Reshaping a nanobody against rice DHAR1

A cysteine, set in a loop just ahead of a proline and a phenylalanine, marked the site addressed by this nanobody. It is the catalytic residue of the target, the probable cytosolic glutathione S-transferase DHAR1 of rice (Oryza sativa subsp. japonica). All structures and effects on binding described here were inferred by computation, and none was measured.

Target sequence: MGVEVCVKAAVGHPDTLGDCPFSQRVLLTLEEKKVPYEMKLIDVQNKPDWFLKISPEGKVPVFNGGDGKWIPDSDVITQVIEEKYPTPSLVTPPEYASVGSKIFSCFTTFLKSKDPNDGSEKALLTELQALEEHLKAHGPFINGQNISAADLSLAPKLYHLQVALEHFKGWKIPEDLTNVHAYTEALFSRESFIKTKAAKEHLIAGWAPKVNA

Starting nanobody: QVQLVESGGALVQPGGSLRLSCAASGFTSSIPIMRWYRQAPGKEREWVAAITFYVTLKTYEDSVKGRFTISRDDARNTVYLQMNSLKPEDTAVYYCAAKLSDGGDYGDYGDDYYHWGQGTQVTVSS

In silico complex, binder last:
């Protein structure tokens, strides 16, 4: 029995990889460790009965490491993968594990904001500036020369940020955050990222109901 | 509603021991991760220890490794932090936090969403 992972299918396209950033985090981890896996695409709008048996809460991703036990939650899954496949190491030192950790929540708040004066843009810029300073001092990745778990958690979130803010707000990461720009270019050009990303239209389609809500 | 209630904080002398408890209630599904954090006066809140569910993995910040042990009692829905060989630098308010599962519809939570307790004061002083 091999490694299996259930991930989101693109909305309206059940045979196409979807945009779930937590699913992509798990796929990136497996790809960077060169672990063979079977990907199972889940139509989250019409979840099959067999999926609900292994994921009663109906959430993706869920992971089977080959023993028939299905584990939910991308944080738990990536820790299990690191434990089982320690080489190459993707361990982020604890002092760097929270770098960039507020970016996604600040991004979603700003994305959904309808009030230009509520401070949500400034909050996001503060977190992006903190990432800029970290990368300037310790880069090119969060843990220096080697990619690690914090980068793989953050990369799908930065892709969502880039695509959604440009589309819905006409907003781009400021050009003077040169280390953040170099970081996203490095991450998004990795073979692991290219293989695991959803097309931009699927990100936009996923965010549209939440922006318009 | 989800609640986390910490207890067990006290004043102790250096070298002493304490056991902190974090009782969870109101959860409708399993908690994937429980964590202990601490915040010393004038400092940012910092991670101390974590325990995962589904597969038990225990992790510790380097300065507490070997002195602190995280554990859980699933029947009581309670997580513990056993703190041995306490030092003055362990003085802090200790918080437990429960991670919610990944938002299956990515926009609902943003980041890793945590429920936090109110904290319990640990003071290590001669």
């Amino acid at each position: 029995m091999g490694v299996e992972v259930c991930v989101k299918a693109a909305v309206g396209h059940p045979d196409t990889l979807g945009d779930c950033p937590f699913s992509q985090r798990v796929l990136l981890t497996l790809e960077e460790k060169k672990v063979p896996y079977e990907m199972k695409l889940i139509d989250v709008q019409n979840k099959p009965d067999w999926f609900l048996k292994i994921s009663p809460e109906g959430k993706v991703p869920v992971f089977n490491g080959g023993d028939g036990k299905w584990i939910p939650d991308s944080d738990v899954i990536t820790q299990v993968i690191e434990e089982k496949y320690p080489t190459p190491s993707l361990v982020t030192p604890p002092e760097y594990a929270s770098v960039g950790s507020k970016i996604f929540s600040c991004f979603t708040t700003f994305l959904k904001s309808k009030d230009p004066n509520d401070g949500s843009e400034k909050a996001l810029l503060t977190e992006l500036q903190a990432l800029e300073e970290h990368l300037k001092a310790h880069g090119p990745f969060i843990n220096g020369q080697n990619i690690s778990a914090a980068d793989l958690s953050l990369a799908p979130k930065l892709y969502h940020l880039q695509v959604a803010l440009e589309h819905f707000k006409g907003w781009k990461i400021p050009e003077d955050l040169t280390n953040v720009h170099a970081y996203t270019e490095a991450l998004f050009s990795r073979e692991s990222f290219i293989k695991t990303k959803a097309a931009k239209e699927h990100l936009i389609a996923g965010w549209a109901p939440k922006v318009n809500a | 509603q989800v609640q986390l209630v910490e207890s067990g904080g006290a004043l102790v002398q250096p070298g002493g021991s304490l056991r902190l408890s974090c009782a969870a209630s109101g959860f409708t599904s399993s908690i994937p991760i429980m964590r202990w954090y601490r915040q010393a006066p004038g400092k940012e809140r910092e991670w101390v220890a974590a325990i995962t569910f589904y597969v038990t993995l225990k992790t510790y910040e380097d300065s507490v490794k070997g002195r602190f042990t995280i554990s859980r009692d699933d029947a009581r829905n309670t997580v513990y932090l056993q703190m041995n060989s306490l030092k003055p630098e362990d003085t802090a308010v200790y918080y437990c936090a429960a991670k919610l599962s990944d938002g299956g519809d990515y926009g609902d939570y943003g980041d890793d969403y945590y429920h936090w307790g109110q904290g319990t004061q640990v003071t290590v002083s001669s």

Residues are numbered sequentially along each chain, without an antibody numbering scheme. In the starting model, the binder's CDR2 loop covered a largely nonpolar target patch formed by Ile71, Pro72, Val76 and Val80. In the long CDR3 loop, Lys99 paired with the target's Asp73 and Asp75, while Asp102 hydrogen-bonded to target Ser74. Each step was compared with the working design, meaning the best sequence up to that point.

The first step was Gly110→Tyr in CDR3, where the glycine had only grazed the target's Phe104, Ser105 and Thr108. Predicted binding was essentially unchanged, and the starting sequence remained the working design. The tyrosine found no lasting partner, which probably left its ring with little to contribute.

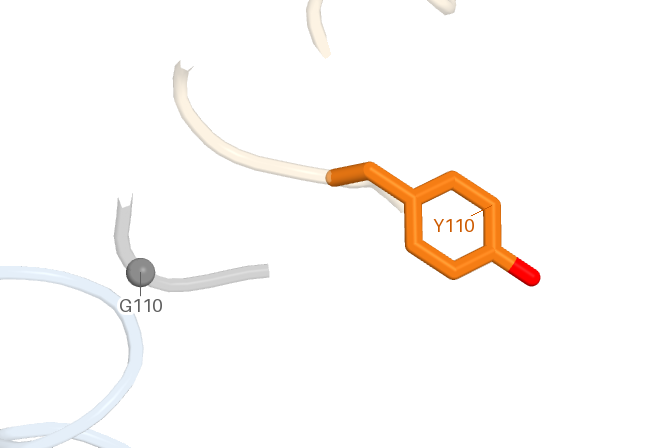
Gly110→Tyr, with the old binder overlaid on the new pose; close-ups show the old side chain in gray, the new in orange and target residues in blue, though none is near enough here. Throughout, dashed lines are the polar contacts of just the one model drawn; the text goes by what most predictions agree on, which may be fewer bonds.

Thr28→Ile/Phe53→Leu changed a CDR1 threonine with no regular target contact and a CDR2 phenylalanine that brushed target Val76. Computed binding went down sharply, and the pair was dropped. The nanobody could no longer be placed reliably on the target. The sparse original contacts did not explain this, and neither mutation could be blamed individually.

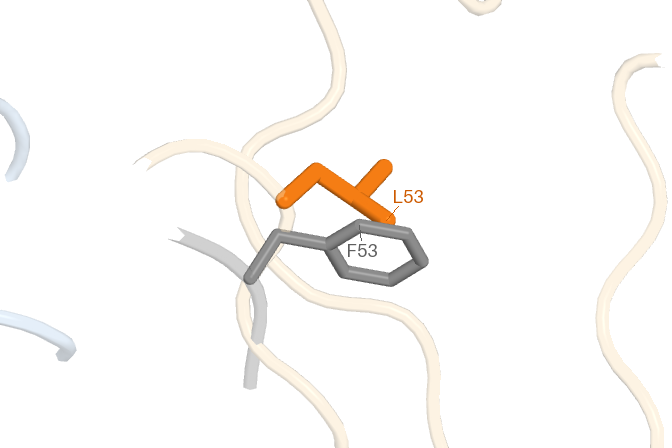
Phe53→Leu, with no target residue close enough to draw.

Next came Thr52→Tyr/Asp112→Arg. The CDR2 threonine had rested against target Val76, and the CDR3 aspartate had lightly met target Phe22. This variant was a poorer predicted binder and was set aside. The tyrosine reached target Val76 and Gln79, while the arginine held nothing consistently. Binder residues Ile33, Trp47 and Leu57 lost their respective contacts with target Asp75, Pro94 and Val80, so the added bulk, the charge reversal or both may have disturbed the fit.

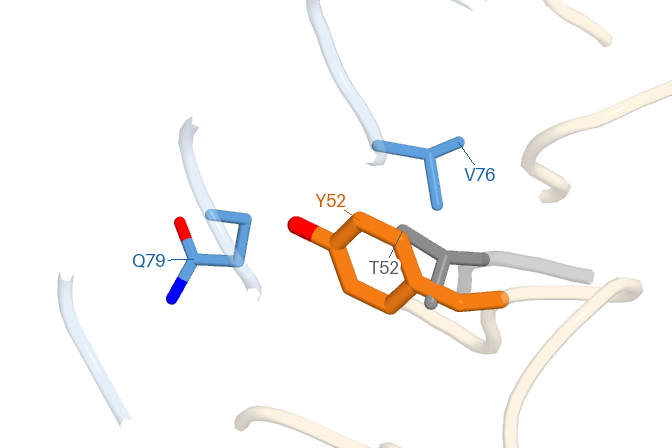
Thr52→Tyr beside target Val76 and Gln79.

Asp108→Glu lengthened a CDR3 side chain that had no settled partner. Computed binding stayed about level, and the aspartate was retained. In a shifted pose, the glutamate formed salt bridges with target Lys8 and Lys210 but also approached the negatively charged target Asp19, which binder Tyr106 no longer engaged. The new attractions may have been offset by these costs.

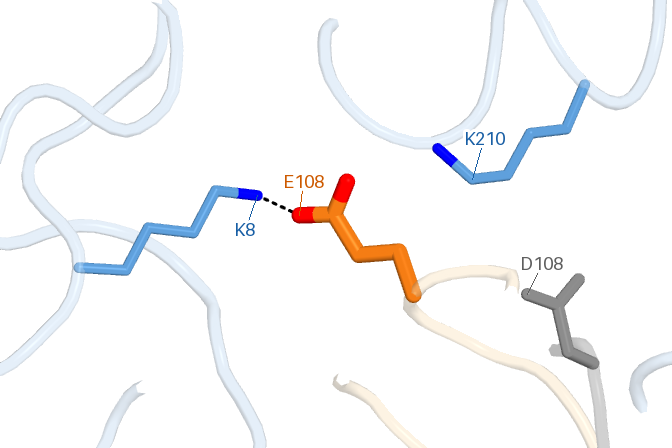
Asp108→Glu with target Lys8 and Lys210, the old binder overlaid on the new pose.

Asp112→Lys reversed the charge of the CDR3 residue that skimmed target Phe22. It was predicted to leave binding much as it was and was not adopted. The lysine made no persistent contact. Tolerance of a positive charge here hinted that binder Tyr52 had caused the earlier loss, although lysine is an imperfect stand-in for arginine.

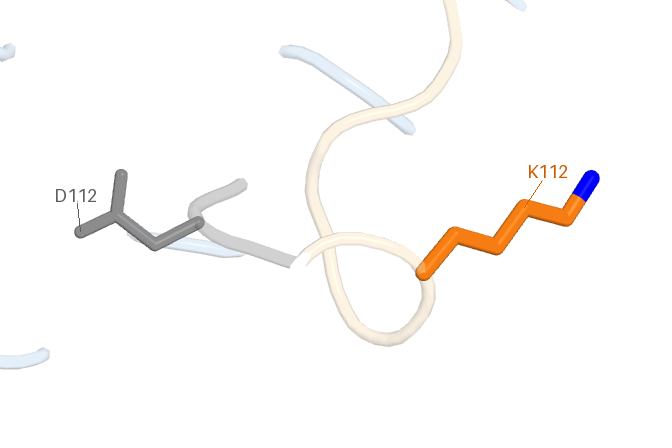
Asp112→Lys, with the old binder overlaid on the new pose and no target residue in range.

Val55→Gly/Tyr106→Asp altered CDR2 and CDR3 together. The valine had lain against target Ile71 and Val80. The tyrosine had nestled among target Asp19, Pro21, His160, Gly206 and Trp207, hydrogen-bonding to Asp19 and to the backbone of the last two. Predicted binding was far weaker, and the pair was rejected. No dependable bound arrangement emerged. Stripping nonpolar surface from two parts of the interface was a plausible cause, but each mutation's share was unknown.

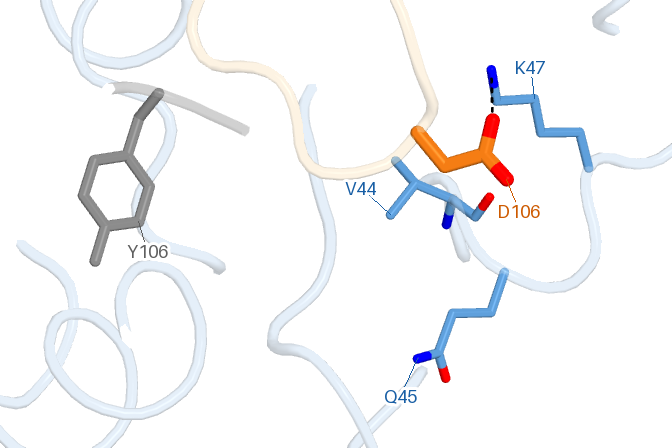
Tyr106→Asp with target Val44, Gln45 and Lys47, the old binder overlaid on the new pose.

Pro32→Ala/Gly110→Tyr replaced a CDR1 proline that leaned on target Asp73 and repeated the mutation of the loosely engaged CDR3 glycine. The pair was predicted to strengthen binding and entered the working design. The alanine still met Asp73, and the tyrosine again lacked a regular partner. Backbone hydrogen bonds appeared from binder Tyr54 to target Lys69 and from binder Ser101 to target Lys59. Since Gly110→Tyr alone had been neutral, the gain seemed to require the alanine, perhaps because a smaller, less constrained residue let the loops settle.

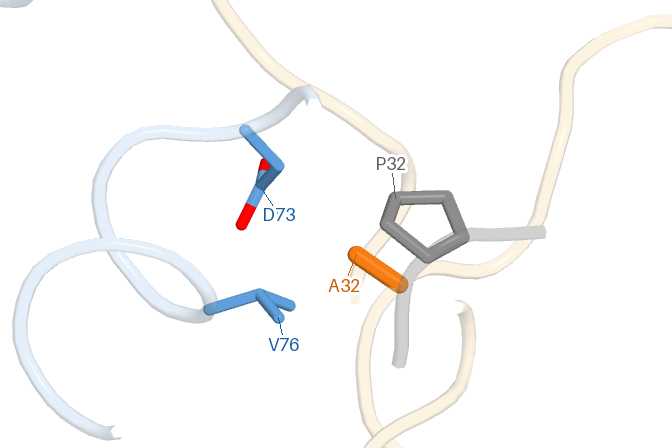
Pro32→Ala beside target Asp73 and Val76.

In Ile33→Gln/Gly104→Tyr, the CDR1 isoleucine had abutted target Asp75, and the CDR3 glycine had made glancing contact with target Lys59. Computed binding went up slightly, and both mutations were carried forward. The glutamine hydrogen-bonded to Asp75, giving that carboxylate a polar partner. The tyrosine lay against target Lys8, Cys20 (the catalytic cysteine), Val44 and Val60, with a hydrogen bond to Lys8 and a backbone-to-backbone one to Val60. Binder Asp105 also traded its salt bridge with target Lys210 for one with Lys47. Either mutation could have supplied the small gain.

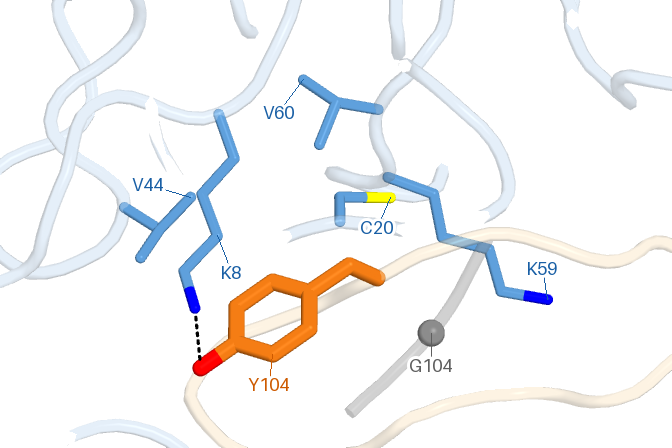
Gly104→Tyr among target Lys8, Cys20, Val44, Lys59 and Val60.

Ser29→Asn/Ala32→Tyr fell within CDR1, where the serine had no stable contact and the alanine touched target Asp73. The result was a much poorer predicted binder, so the working design stood. The asparagine remained unengaged, while the tyrosine met target Pro72 and hydrogen-bonded to target Glu57. Binder Tyr54 and Val55 lost contact with target Asp73 and Val80, respectively. A large ring may have unsettled neighboring CDR2, although an effect of the asparagine could not be excluded.

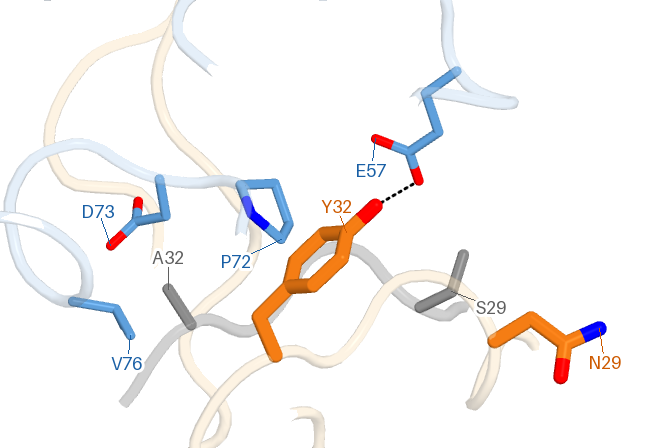
Ser29→Asn/Ala32→Tyr with target Glu57, Pro72, Asp73 and Val76.

Tyr104→Ser exchanged the binder ring lying against target Lys8, Cys20, Val44 and Val60 for a short polar side chain. This was predicted to weaken binding greatly, and the tyrosine stayed. The pose moved, and the serine merely brushed target Lys59. A hydroxyl group apparently could not substitute for a side chain long enough to reach the surface around the cysteine.

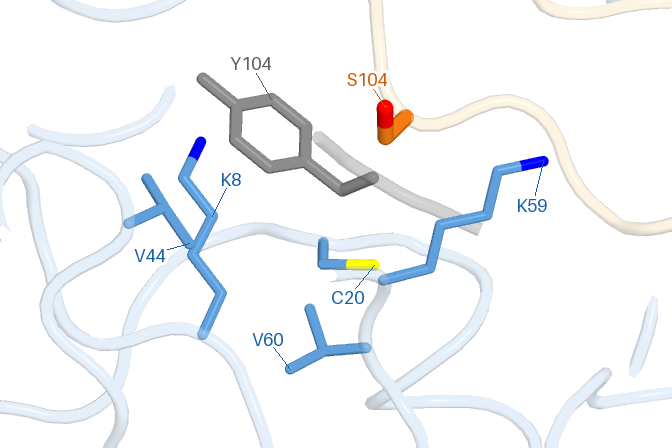
Tyr104→Ser with target Lys8, Cys20, Val44, Lys59 and Val60.

Tyr104→Leu put a branched hydrocarbon in place of the same ring, with its hydrogen bond to target Lys8. Predicted binding was about the same, and the working design was unchanged. Leucine preserved the contacts with target Lys8, Cys20, Val44 and Val60, including the backbone bond to Val60, but lost the hydrogen bond to Lys8. Filling the space therefore seemed to matter more than aromaticity or the hydroxyl.

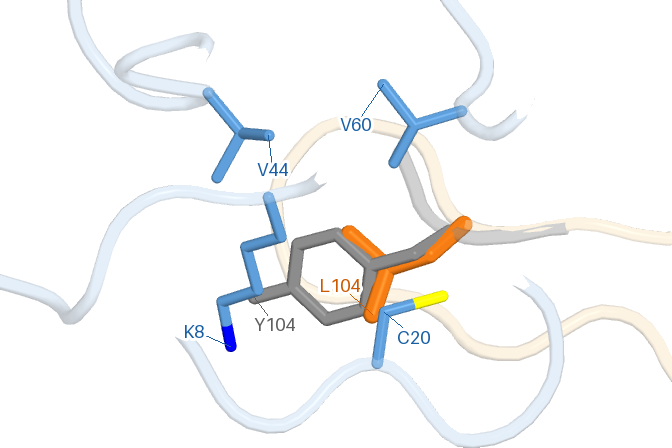
Tyr104→Leu among target Lys8, Cys20, Val44 and Val60.

Tyr109→Arg changed a CDR3 tyrosine that by then hydrogen-bonded to target Asp19 and lay against target Pro21, Phe104, His160 and Trp207, much of the surface first held by binder Tyr106. Computed binding hardly moved, and the mutation was not kept. The arginine had no lasting partner, the pose shifted, and binder Tyr104 lost touch with target Cys20. Binder Ser30 gained a backbone hydrogen bond to target Glu57, but the contacts did not explain why so much loss was tolerated.

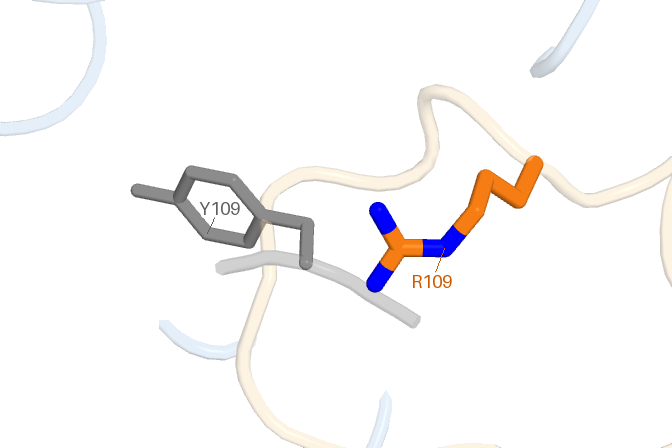
Tyr109→Arg, with the old binder overlaid on the new pose and no target residue near enough to show.

Val55→Trp/Tyr104→Glu replaced the CDR2 valine on target Ile71 and Val80 along with the CDR3 tyrosine beside target Cys20. The variant was neither a better nor a poorer predicted binder and was left behind. The tryptophan kept the valine's partners and added target Glu83. The glutamate held on to target Cys20 and the Val60 backbone, forming a salt bridge with target Lys8 near the like-charged Asp19. Its length and charge pairing may have stood in for the ring, though the two mutations could also have offset each other.

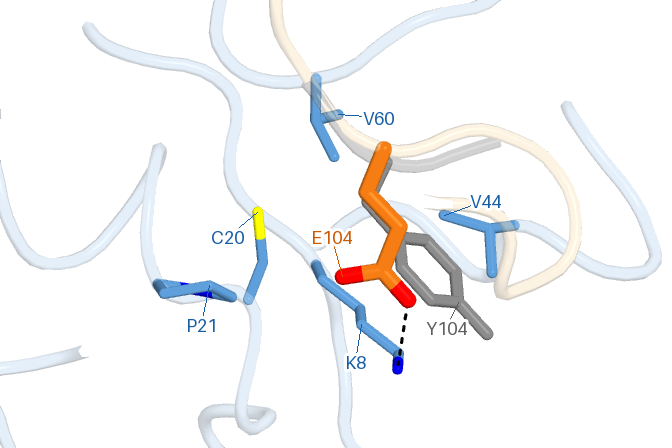
Tyr104→Glu with target Lys8, Cys20, Pro21, Val44 and Val60.

Tyr104→Gly restored the binder's original residue where the ring met target Lys8, Cys20, Val44 and Val60. Predicted binding was weaker, so the tyrosine was retained. In an altered pose, the glycine kept only the backbone bond to Val60. Because binder Gln33 remained in place, this step indicated that the tyrosine side chain itself contributed, probably through its packing. Why glycine cost less than serine was unclear, although that surviving bond may have helped.

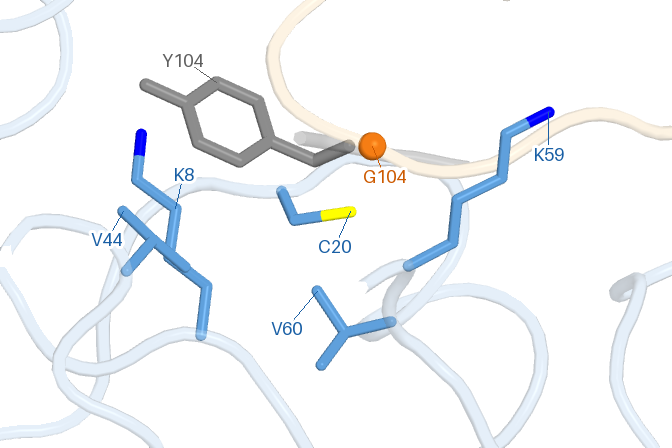
Tyr104→Gly with target Lys8, Cys20, Val44, Lys59 and Val60.

Phe53→Ser put a small polar residue in CDR2, where the phenylalanine had only skimmed target Val76. Computed binding went up, and this became the working design. The serine touched Val76 just as faintly, while neighboring binder Tyr54 gained contact with target Ile71 and lost it with Asp73. The benefit may have come indirectly through loop shape. The ring was evidently dispensable here, so its removal alone seemed unlikely to explain the result of Thr28→Ile/Phe53→Leu.

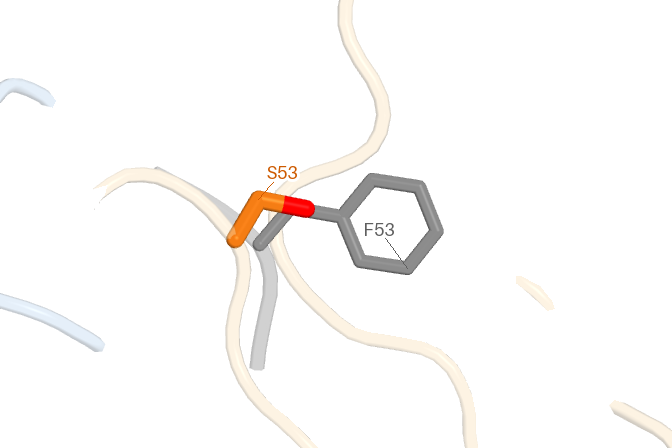
Phe53→Ser, with no target residue close enough to draw.

The best design overall carried Pro32→Ala/Ile33→Gln/Phe53→Ser/Gly104→Tyr/Gly110→Tyr. It was a far better predicted binder than the starting nanobody, and its interface was modelled with confidence.

Final nanobody: QVQLVESGGALVQPGGSLRLSCAASGFTSSIAQMRWYRQAPGKEREWVAAITSYVTLKTYEDSVKGRFTISRDDARNTVYLQMNSLKPEDTAVYYCAAKLSDGYDYGDYYDDYYHWGQGTQVTVSS

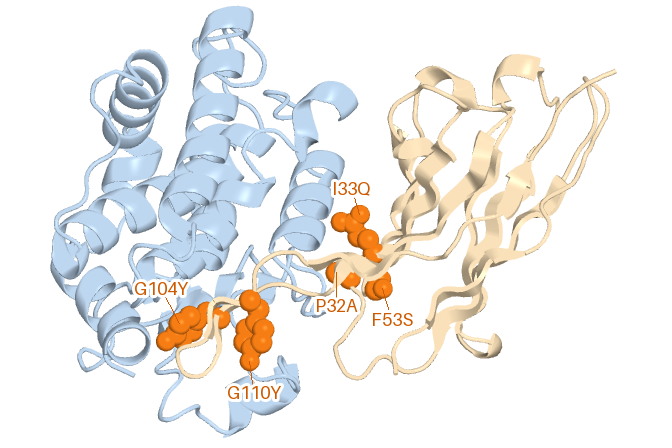
The whole final complex, with the target in pale blue, the binder in pale orange and side chains that differ from the start as orange spheres.

Taken together, the predictions favored a side chain at binder position 104 long enough to reach target Lys8 and Cys20. Tyrosine and leucine served about equally, as did glutamate when accompanied by binder Trp55. Along the target's stretch from Asp73 to Asp75, the favored binder offered a small Ala32, hydrogen bonds from Gln33 and Asp102, and a positive Lys99. The target's nonpolar patch around Ile71, Val76 and Val80 was covered by binder Thr52, Tyr54, Val55 and Leu57, with serine preferred over phenylalanine at position 53. Binder Asp105, Asp108 and Asp111 paired with target Lys47, Lys210 and Lys157, respectively, while binder Tyr109 looked well anchored but was replaceable by arginine.

The predictions disfavored serine or glycine at binder position 104. On the less certain evidence of paired mutations, they also argued against bulky rings at binder positions 32 and 52, against Thr28→Ile/Phe53→Leu, and against giving up the nonpolar surfaces of Val55 and Tyr106 together.